Designing a minibinder against a PilT protein domain protein

Target, the PilT protein domain protein: MRLLLDTHALAWAVGAPQLLSRRALALLSEPQHTLLVSPVSLWEMSIKYRAGRWPEVAPFVDEQQYTAFAKRLGLEELPIRIPHARLAGQFDTEHKDPFDRLLAAQALLEGVPLVSKDPALSTFPVAIEW

Starting binder, 87 residues: MSEEEQERLFKEVKQRVENIKTVLFTMLKRSSDFTDADVELQMGIFVEGISGEIRALRPEDREEVYRLIREAAETVLEAVEERRRAQ

Computed backbone of the complex, before any changes:
Amino acid sequence: MRLLLDTHALAWAVGAPQLLSRRALALLSEPQHTLLVSPVSLWEMSIKYRAGRWPEVAPFVDEQQYTAFAKRLGLEELPIRIPHARLAGQFDTEHKDPFDRLLAAQALLEGVPLVSKDPALSTFPVAIEW
Amino acid sequence: MSEEEQERLFKEVKQRVENIKTVLFTMLKRSSDFTDADVELQMGIFVEGISGEIRALRPEDREEVYRLIREAAETVLEAVEERRRAQ
């Protein structure tokens, strides 16, 4: 099963797994599942870290630390492509967060569920796991 | 720092030790070639990242946190060895 992690689920998997639901932790721990990471999550983390608003994501913005975590968690990059970006801009919803819109577009077009606690993502036509 | 703030900090640091243990077990489950060197690397990153909080603790609490860190590492190292023997 291929699973796209939203930004908070990714951060919690590495630094605060007690904030994951039992189901989310079980999904992330299963070695047969592919854990997908969008570059948009690293962009969001980097912005918030630089602004002083999310110090806990420091390991993600350090290339060597990220590479070590990603290797051992089996994190696979899900690249952003033109169809993802086009769809993210075109969703007919009131949800305005550009990071969430791009994650939803990637999940929808790649045919994978999005692992997220955020109920607001239910406005997108994507499967949510939590 | 007040007694309440010291107690809160101590509880927070202990929770982070439990968190890294959970993360290391997740890595062990997901990586078939996870070794004792990986435990050392990940614990080193963890300790460096929390060093400011550890230094802010009272000496007796700091000693307890270091003991808990060693116990967490030993628990994971035992699991690494047990898997190696079972393979």

The target site is mostly helical. The binder's first helix lies across target Val14, Pro17, Gln18 and Leu73, the following loop meets target Arg72, and the second helix runs past target Ala68, Phe69 and Gln65. All structures and outcomes here are computed predictions, plausible but untested by experiment. The starting binder is the current lead until a variant improves on it.

1. Problem: Would T22V change how strongly the binder is predicted to bind? Solution: No, essentially not, so the current lead stays. Binder Thr22, in the first helix, rests against target Pro17. Valine, similar in size but nonpolar, also reaches target Leu25, with no evident benefit.

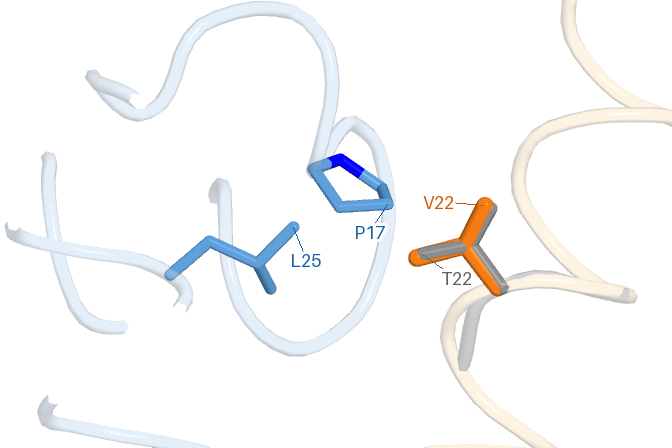
T22V is shown with the old side chain in gray, the new one in orange, and target Pro17 and Leu25 in blue. Dashes in these pictures mark polar contacts in a single prediction; only those that persist from model to model count as bonds in the text.

2. Problem: Is the predicted effect of K29Q/D33T on affinity positive, negative, or null? Solution: Strongly negative. Binder Lys29, in the first helix, only grazes target Ser29 and Pro31, while loop residue Asp33 forms a salt bridge with target Arg72. The variant cannot be placed reliably. Losing that charge pair is a plausible cause, though neither substitution is tested alone.

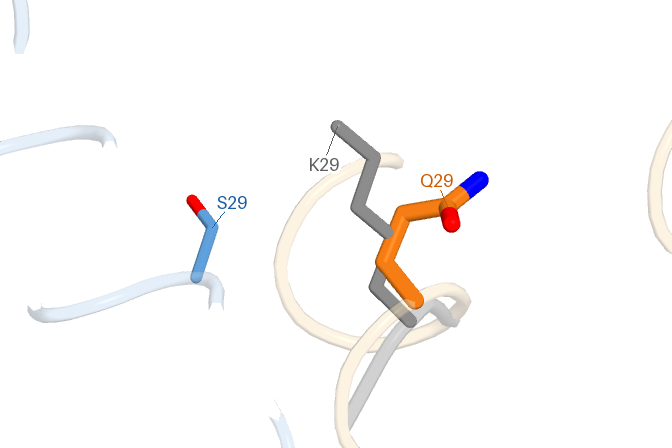
K29Q is shown near target Ser29, with the variant overlaid on the earlier pose.

3. Problem: Might the S31E/D33E variant be expected to bind more poorly? Solution: Yes, far poorer binding is expected. In the binder's loop, Ser31 hydrogen-bonds to target Arg72 and Asp33 pairs with its charge. Glutamates could also attract arginine, yet no dependable binding arrangement emerges. The longer side chains may fit badly or repel each other.

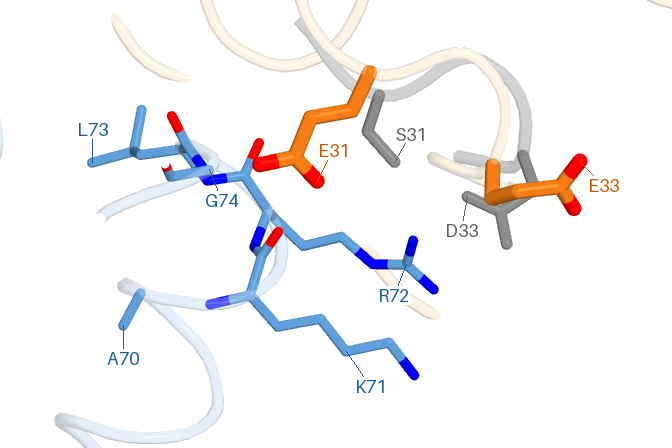
S31E/D33E is overlaid on the earlier pose beside target Lys71, Arg72 and Leu73.

4. Problem: Would M27W/F34Y alter predicted binding relative to the current lead? Solution: Yes, it should be much weaker. Binder Met27, in the first helix, nestles against target Phe69, Arg72 and Leu73, and the binder's loop lays Phe34 against that arginine. The variant's placement is uncertain. Rigid tryptophan may crowd a space suited to flexible methionine, but tyrosine's added hydroxyl could also contribute.

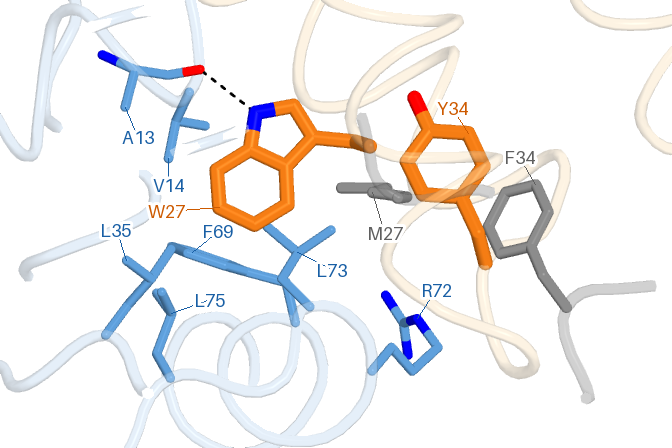
M27W/F34Y is shown with target residues including Val14, Phe69, Arg72 and Leu73.

5. Problem: Does Q42W raise modelled affinity, lower it, or leave it alone? Solution: It lowers it sharply. Binder Gln42, in the second helix, scarcely reaches target Ala68 and Phe69. Tryptophan presses against both and target Arg72, but binder Ile45 loses contact with target Gln65. The large ring may nudge the helix out of position.

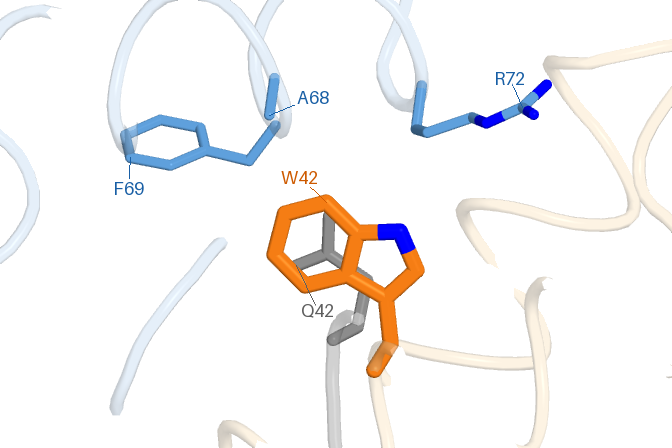
Q42W is shown with target Ala68, Phe69 and Arg72.

6. Problem: Should the D33N variant be expected to bind less well? Solution: Yes, far less well. Asparagine keeps roughly the shape of binder Asp33 but lacks the charge for its salt bridge to target Arg72, and no trustworthy complex results. This single substitution suggests that the charge itself matters.

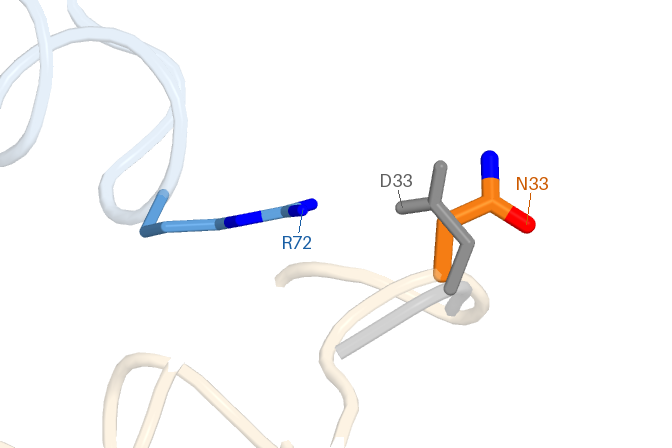
D33N is superimposed on the earlier pose next to target Arg72.

7. Problem: Would R30Y/D38V make any difference to predicted binding? Solution: Yes, it should weaken greatly. Binder Arg30, ending the first helix, hydrogen-bonds to the backbone of target Leu28, Glu30, His33 and Leu73. Binder Asp38, in the second helix, forms a salt bridge with target Arg72. Neither replacement offers the same chemistry, so either could explain why the variant finds no convincing placement.

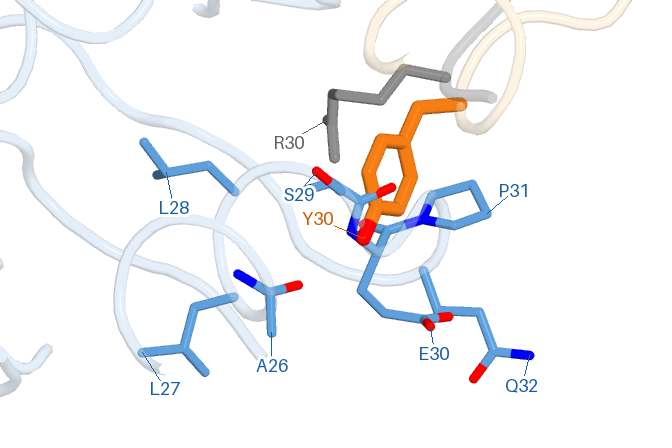
R30Y is overlaid on the earlier pose near target Leu28, Ser29, Glu30 and Pro31.

8. Problem: Is the computed effect of T26I/K29R on affinity positive, negative, or null? Solution: Strongly positive, and this variant becomes the current lead. In the binder's first helix, Thr26 touches target Leu73, whereas hydrophobic Ile26 spans target Leu25 and Leu73. Binder Arg29 turns lysine's glancing contacts with target Ser29 and Pro31 into packing, hydrogen-bonds to that serine's backbone, and forms a salt bridge with target Glu30. Either substitution, or both, may supply the gain.

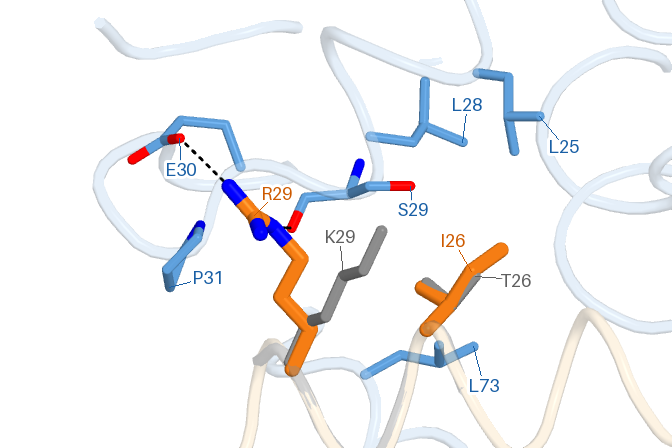
T26I/K29R is shown with target Leu25, Ser29, Glu30, Pro31 and Leu73.

9. Problem: Might F34E be expected to weaken binding? Solution: Yes, severely. Binder Phe34 lies against target Arg72, and with glutamate there the complex is no longer reliably modelled. The arginine seems to favor an aromatic surface here over another negative charge.

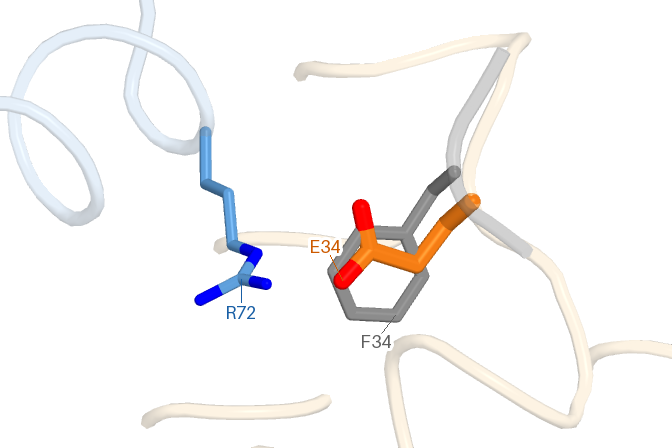
F34E is shown beside target Arg72.

10. Problem: Would Q42F be predicted to bind any differently from the current lead? Solution: No, about the same, and it is not carried forward. Phenylalanine replaces the marginal contacts of binder Gln42 with packing against target Ala68, Phe69 and Arg72. The contacts alone do not explain why this brings no gain.

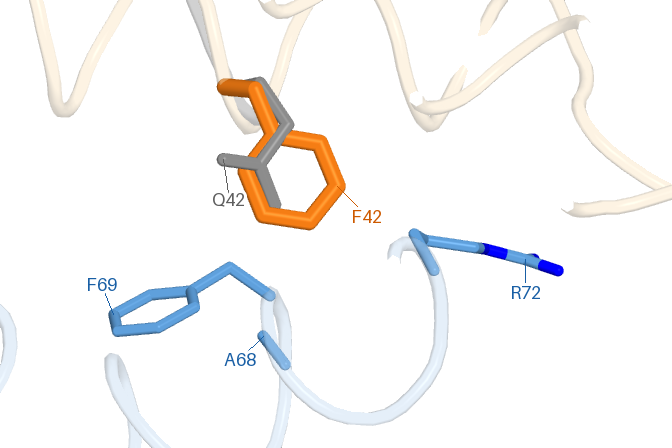
Q42F appears with target Ala68, Phe69 and Arg72.

11. Problem: Is R30Y/F34E positive, negative, or neutral for predicted affinity? Solution: Very negative. The binder gives up both Arg30, which bonds to the target backbone, and Phe34, which covers target Arg72, and its position becomes uncertain. F34E is already damaging alone, so this variant says little about tyrosine's share.

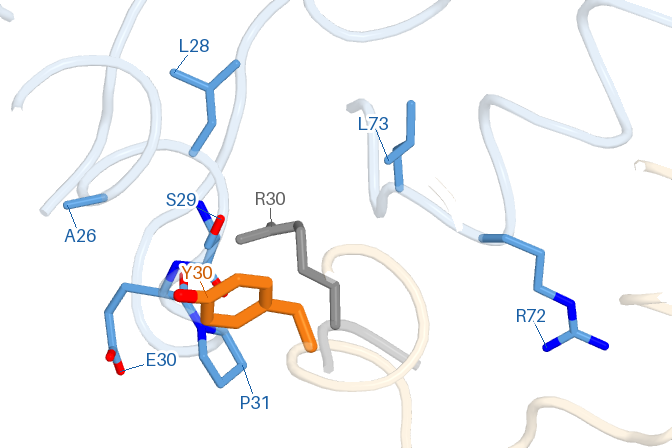
R30Y is superimposed on the earlier pose among target Leu28, Glu30, Pro31 and Leu73.

12. Problem: Might the D38W/Q42K variant be expected to bind more poorly? Solution: Yes, much more poorly. Binder Trp38 still touches target Arg72 but cannot form aspartate's salt bridge, and binder Lys42 makes no lasting contact. Binder Ser31 loses its hydrogen bond to that arginine, and binder Arg29 loses its salt bridge to target Glu30 and its packing against Pro31. A new salt bridge from binder Asp33 to target Lys71 apparently cannot compensate.

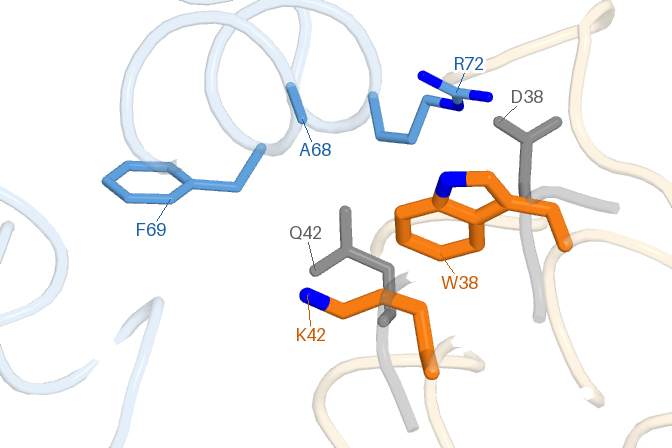
D38W/Q42K is shown with target Ala68, Phe69 and Arg72.

13. Problem: Would D33N/Q42S change modelled binding? Solution: Yes, it should be far weaker. The binder loses the Asp33 charge that pairs with target Arg72 and shortens the lightly engaged Gln42, leaving no well-defined complex. Given variant 6, D33N could be enough to explain this.

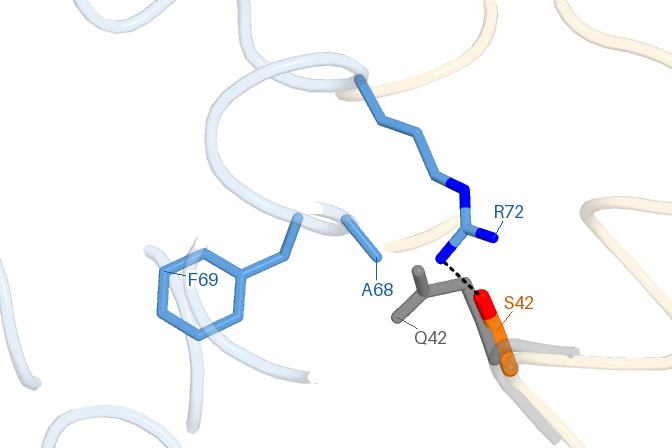
Q42S is shown near target Ala68, Phe69 and Arg72.

14. Problem: Is the expected effect of R30N on affinity positive, negative, or null? Solution: Strongly negative. Binder Arg30 packs against target Pro31, Leu35 and Leu73 while donating hydrogen bonds to the target backbone. With asparagine, no reliable placement is found, probably because it is too short to do both jobs.

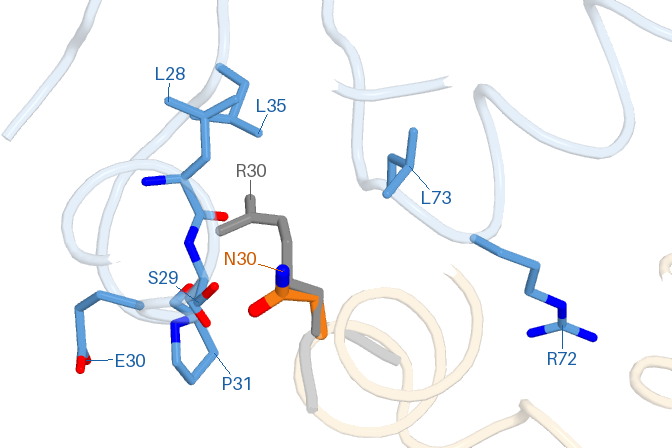
R30N is overlaid on the earlier pose beside target Leu28, Glu30, Pro31, Leu35 and Leu73.

15. Problem: Might the Q42H variant be expected to bind more poorly? Solution: No, it should bind better, and Q42H joins the current lead. Binder His42 settles against target Ala68 and Phe69, which glutamine only brushes. Unlike tryptophan in variant 5 and phenylalanine in variant 10, it does not pack against target Arg72. Its small polar ring may fill the gap without disturbing that residue.

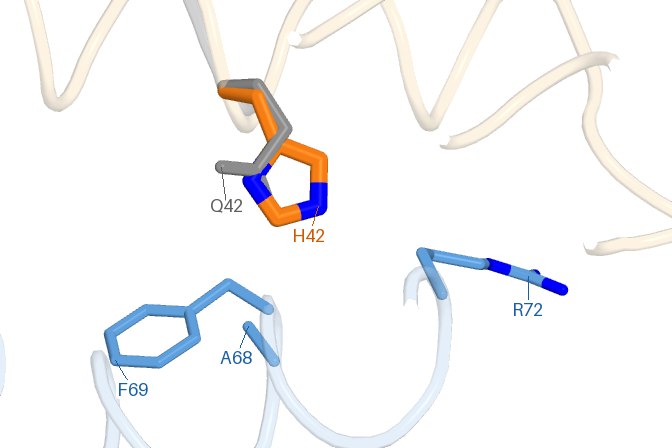
Q42H is shown with target Ala68, Phe69 and Arg72.

16. Problem: Would S31V leave predicted binding any different? Solution: Yes, much weaker. Binder Val31 still touches target Arg72 but lacks serine's hydrogen-bonding hydroxyl. The salt bridge from binder Arg29 to target Glu30 also disappears, as does binder Arg30's packing against target Pro31, although binder Asn19 gains a hydrogen bond to the backbone of target Gly15. This loop position seems to need a small polar residue.

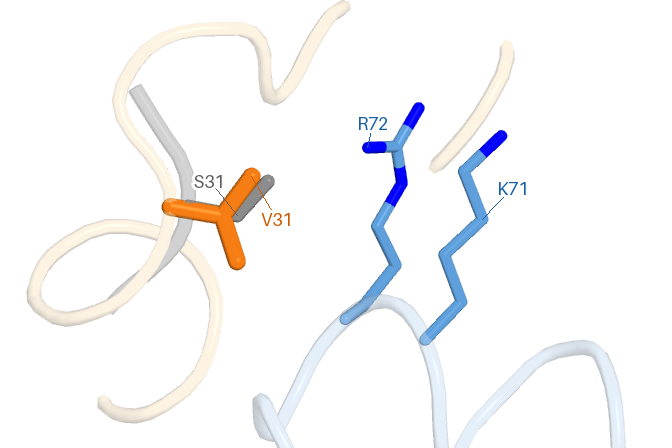
S31V is shown beside target Lys71 and Arg72.

17. Problem: Is the predicted effect of I45F on affinity positive, negative, or null? Solution: Positive, and I45F joins the current lead. In the binder's second helix, Ile45 and Phe45 both rest against target Gln65. The broad ring may cover it better, but the unchanged contact partner leaves the reason open.

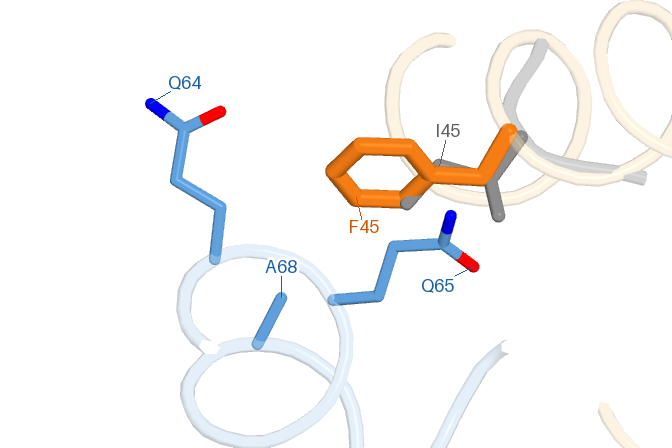
I45F is shown with target Gln64, Gln65 and Ala68.

18. Problem: Should F34E/H42W be expected to impair binding? Solution: Yes, greatly. Binder Glu34 hardly reaches target Arg72, where phenylalanine packs, while binder Trp42 keeps histidine's contacts with target Ala68 and Phe69. Packing is also lost between binder Arg30 and target Pro31, and between binder Ser31 and target Arg72. Both new residues are unfavorable singly in earlier leads, so both may contribute.

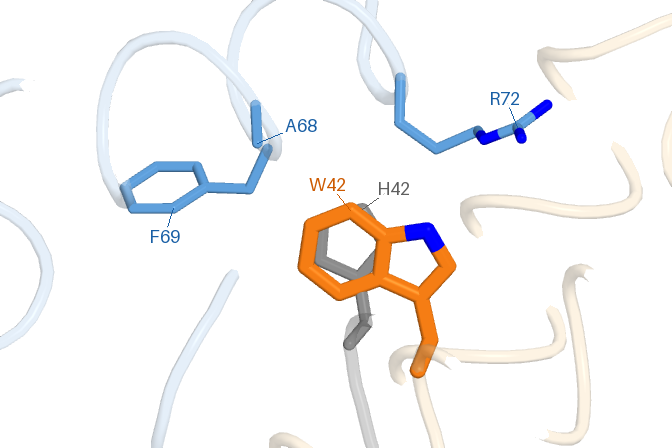
H42W is shown with target Ala68, Phe69 and Arg72.

The best design overall carries T26I/K29R/Q42H/I45F. It has a confidently modelled interface and is predicted to bind far better than the starting binder.

Final binder: MSEEEQERLFKEVKQRVENIKTVLFIMLRRSSDFTDADVELHMGFFVEGISGEIRALRPEDREEVYRLIREAAETVLEAVEERRRAQ

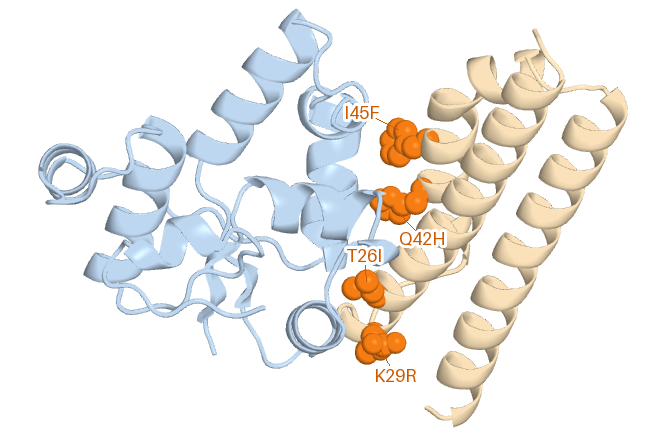
The whole final complex is shown with the target in pale blue, the binder in pale orange, and side chains that differ from the start as orange spheres.

The predictions favor a binder with two anchors. One is binder Arg30, long enough to pack against the target and hydrogen-bond to its backbone. The other is a cradle for target Arg72, built from the binder's small polar Ser31, acidic Asp33 and Asp38, aromatic Phe34 and flexible Met27. The evidence for Met27 and Asp38 is less direct, since neither is changed alone.

Around these anchors, the predictions favor hydrophobic Ile26 together with Arg29 on the binder's first helix, although Arg29 retains only its packing against target Ser29 in the final complex. On the second helix they favor a compact histidine at position 42 and phenylalanine at 45. They argue against replacing binder Arg30 or Ser31, neutralizing Asp33, and placing glutamate at 34 or tryptophan at 42. Extra contacts alone do not ensure better predicted binding.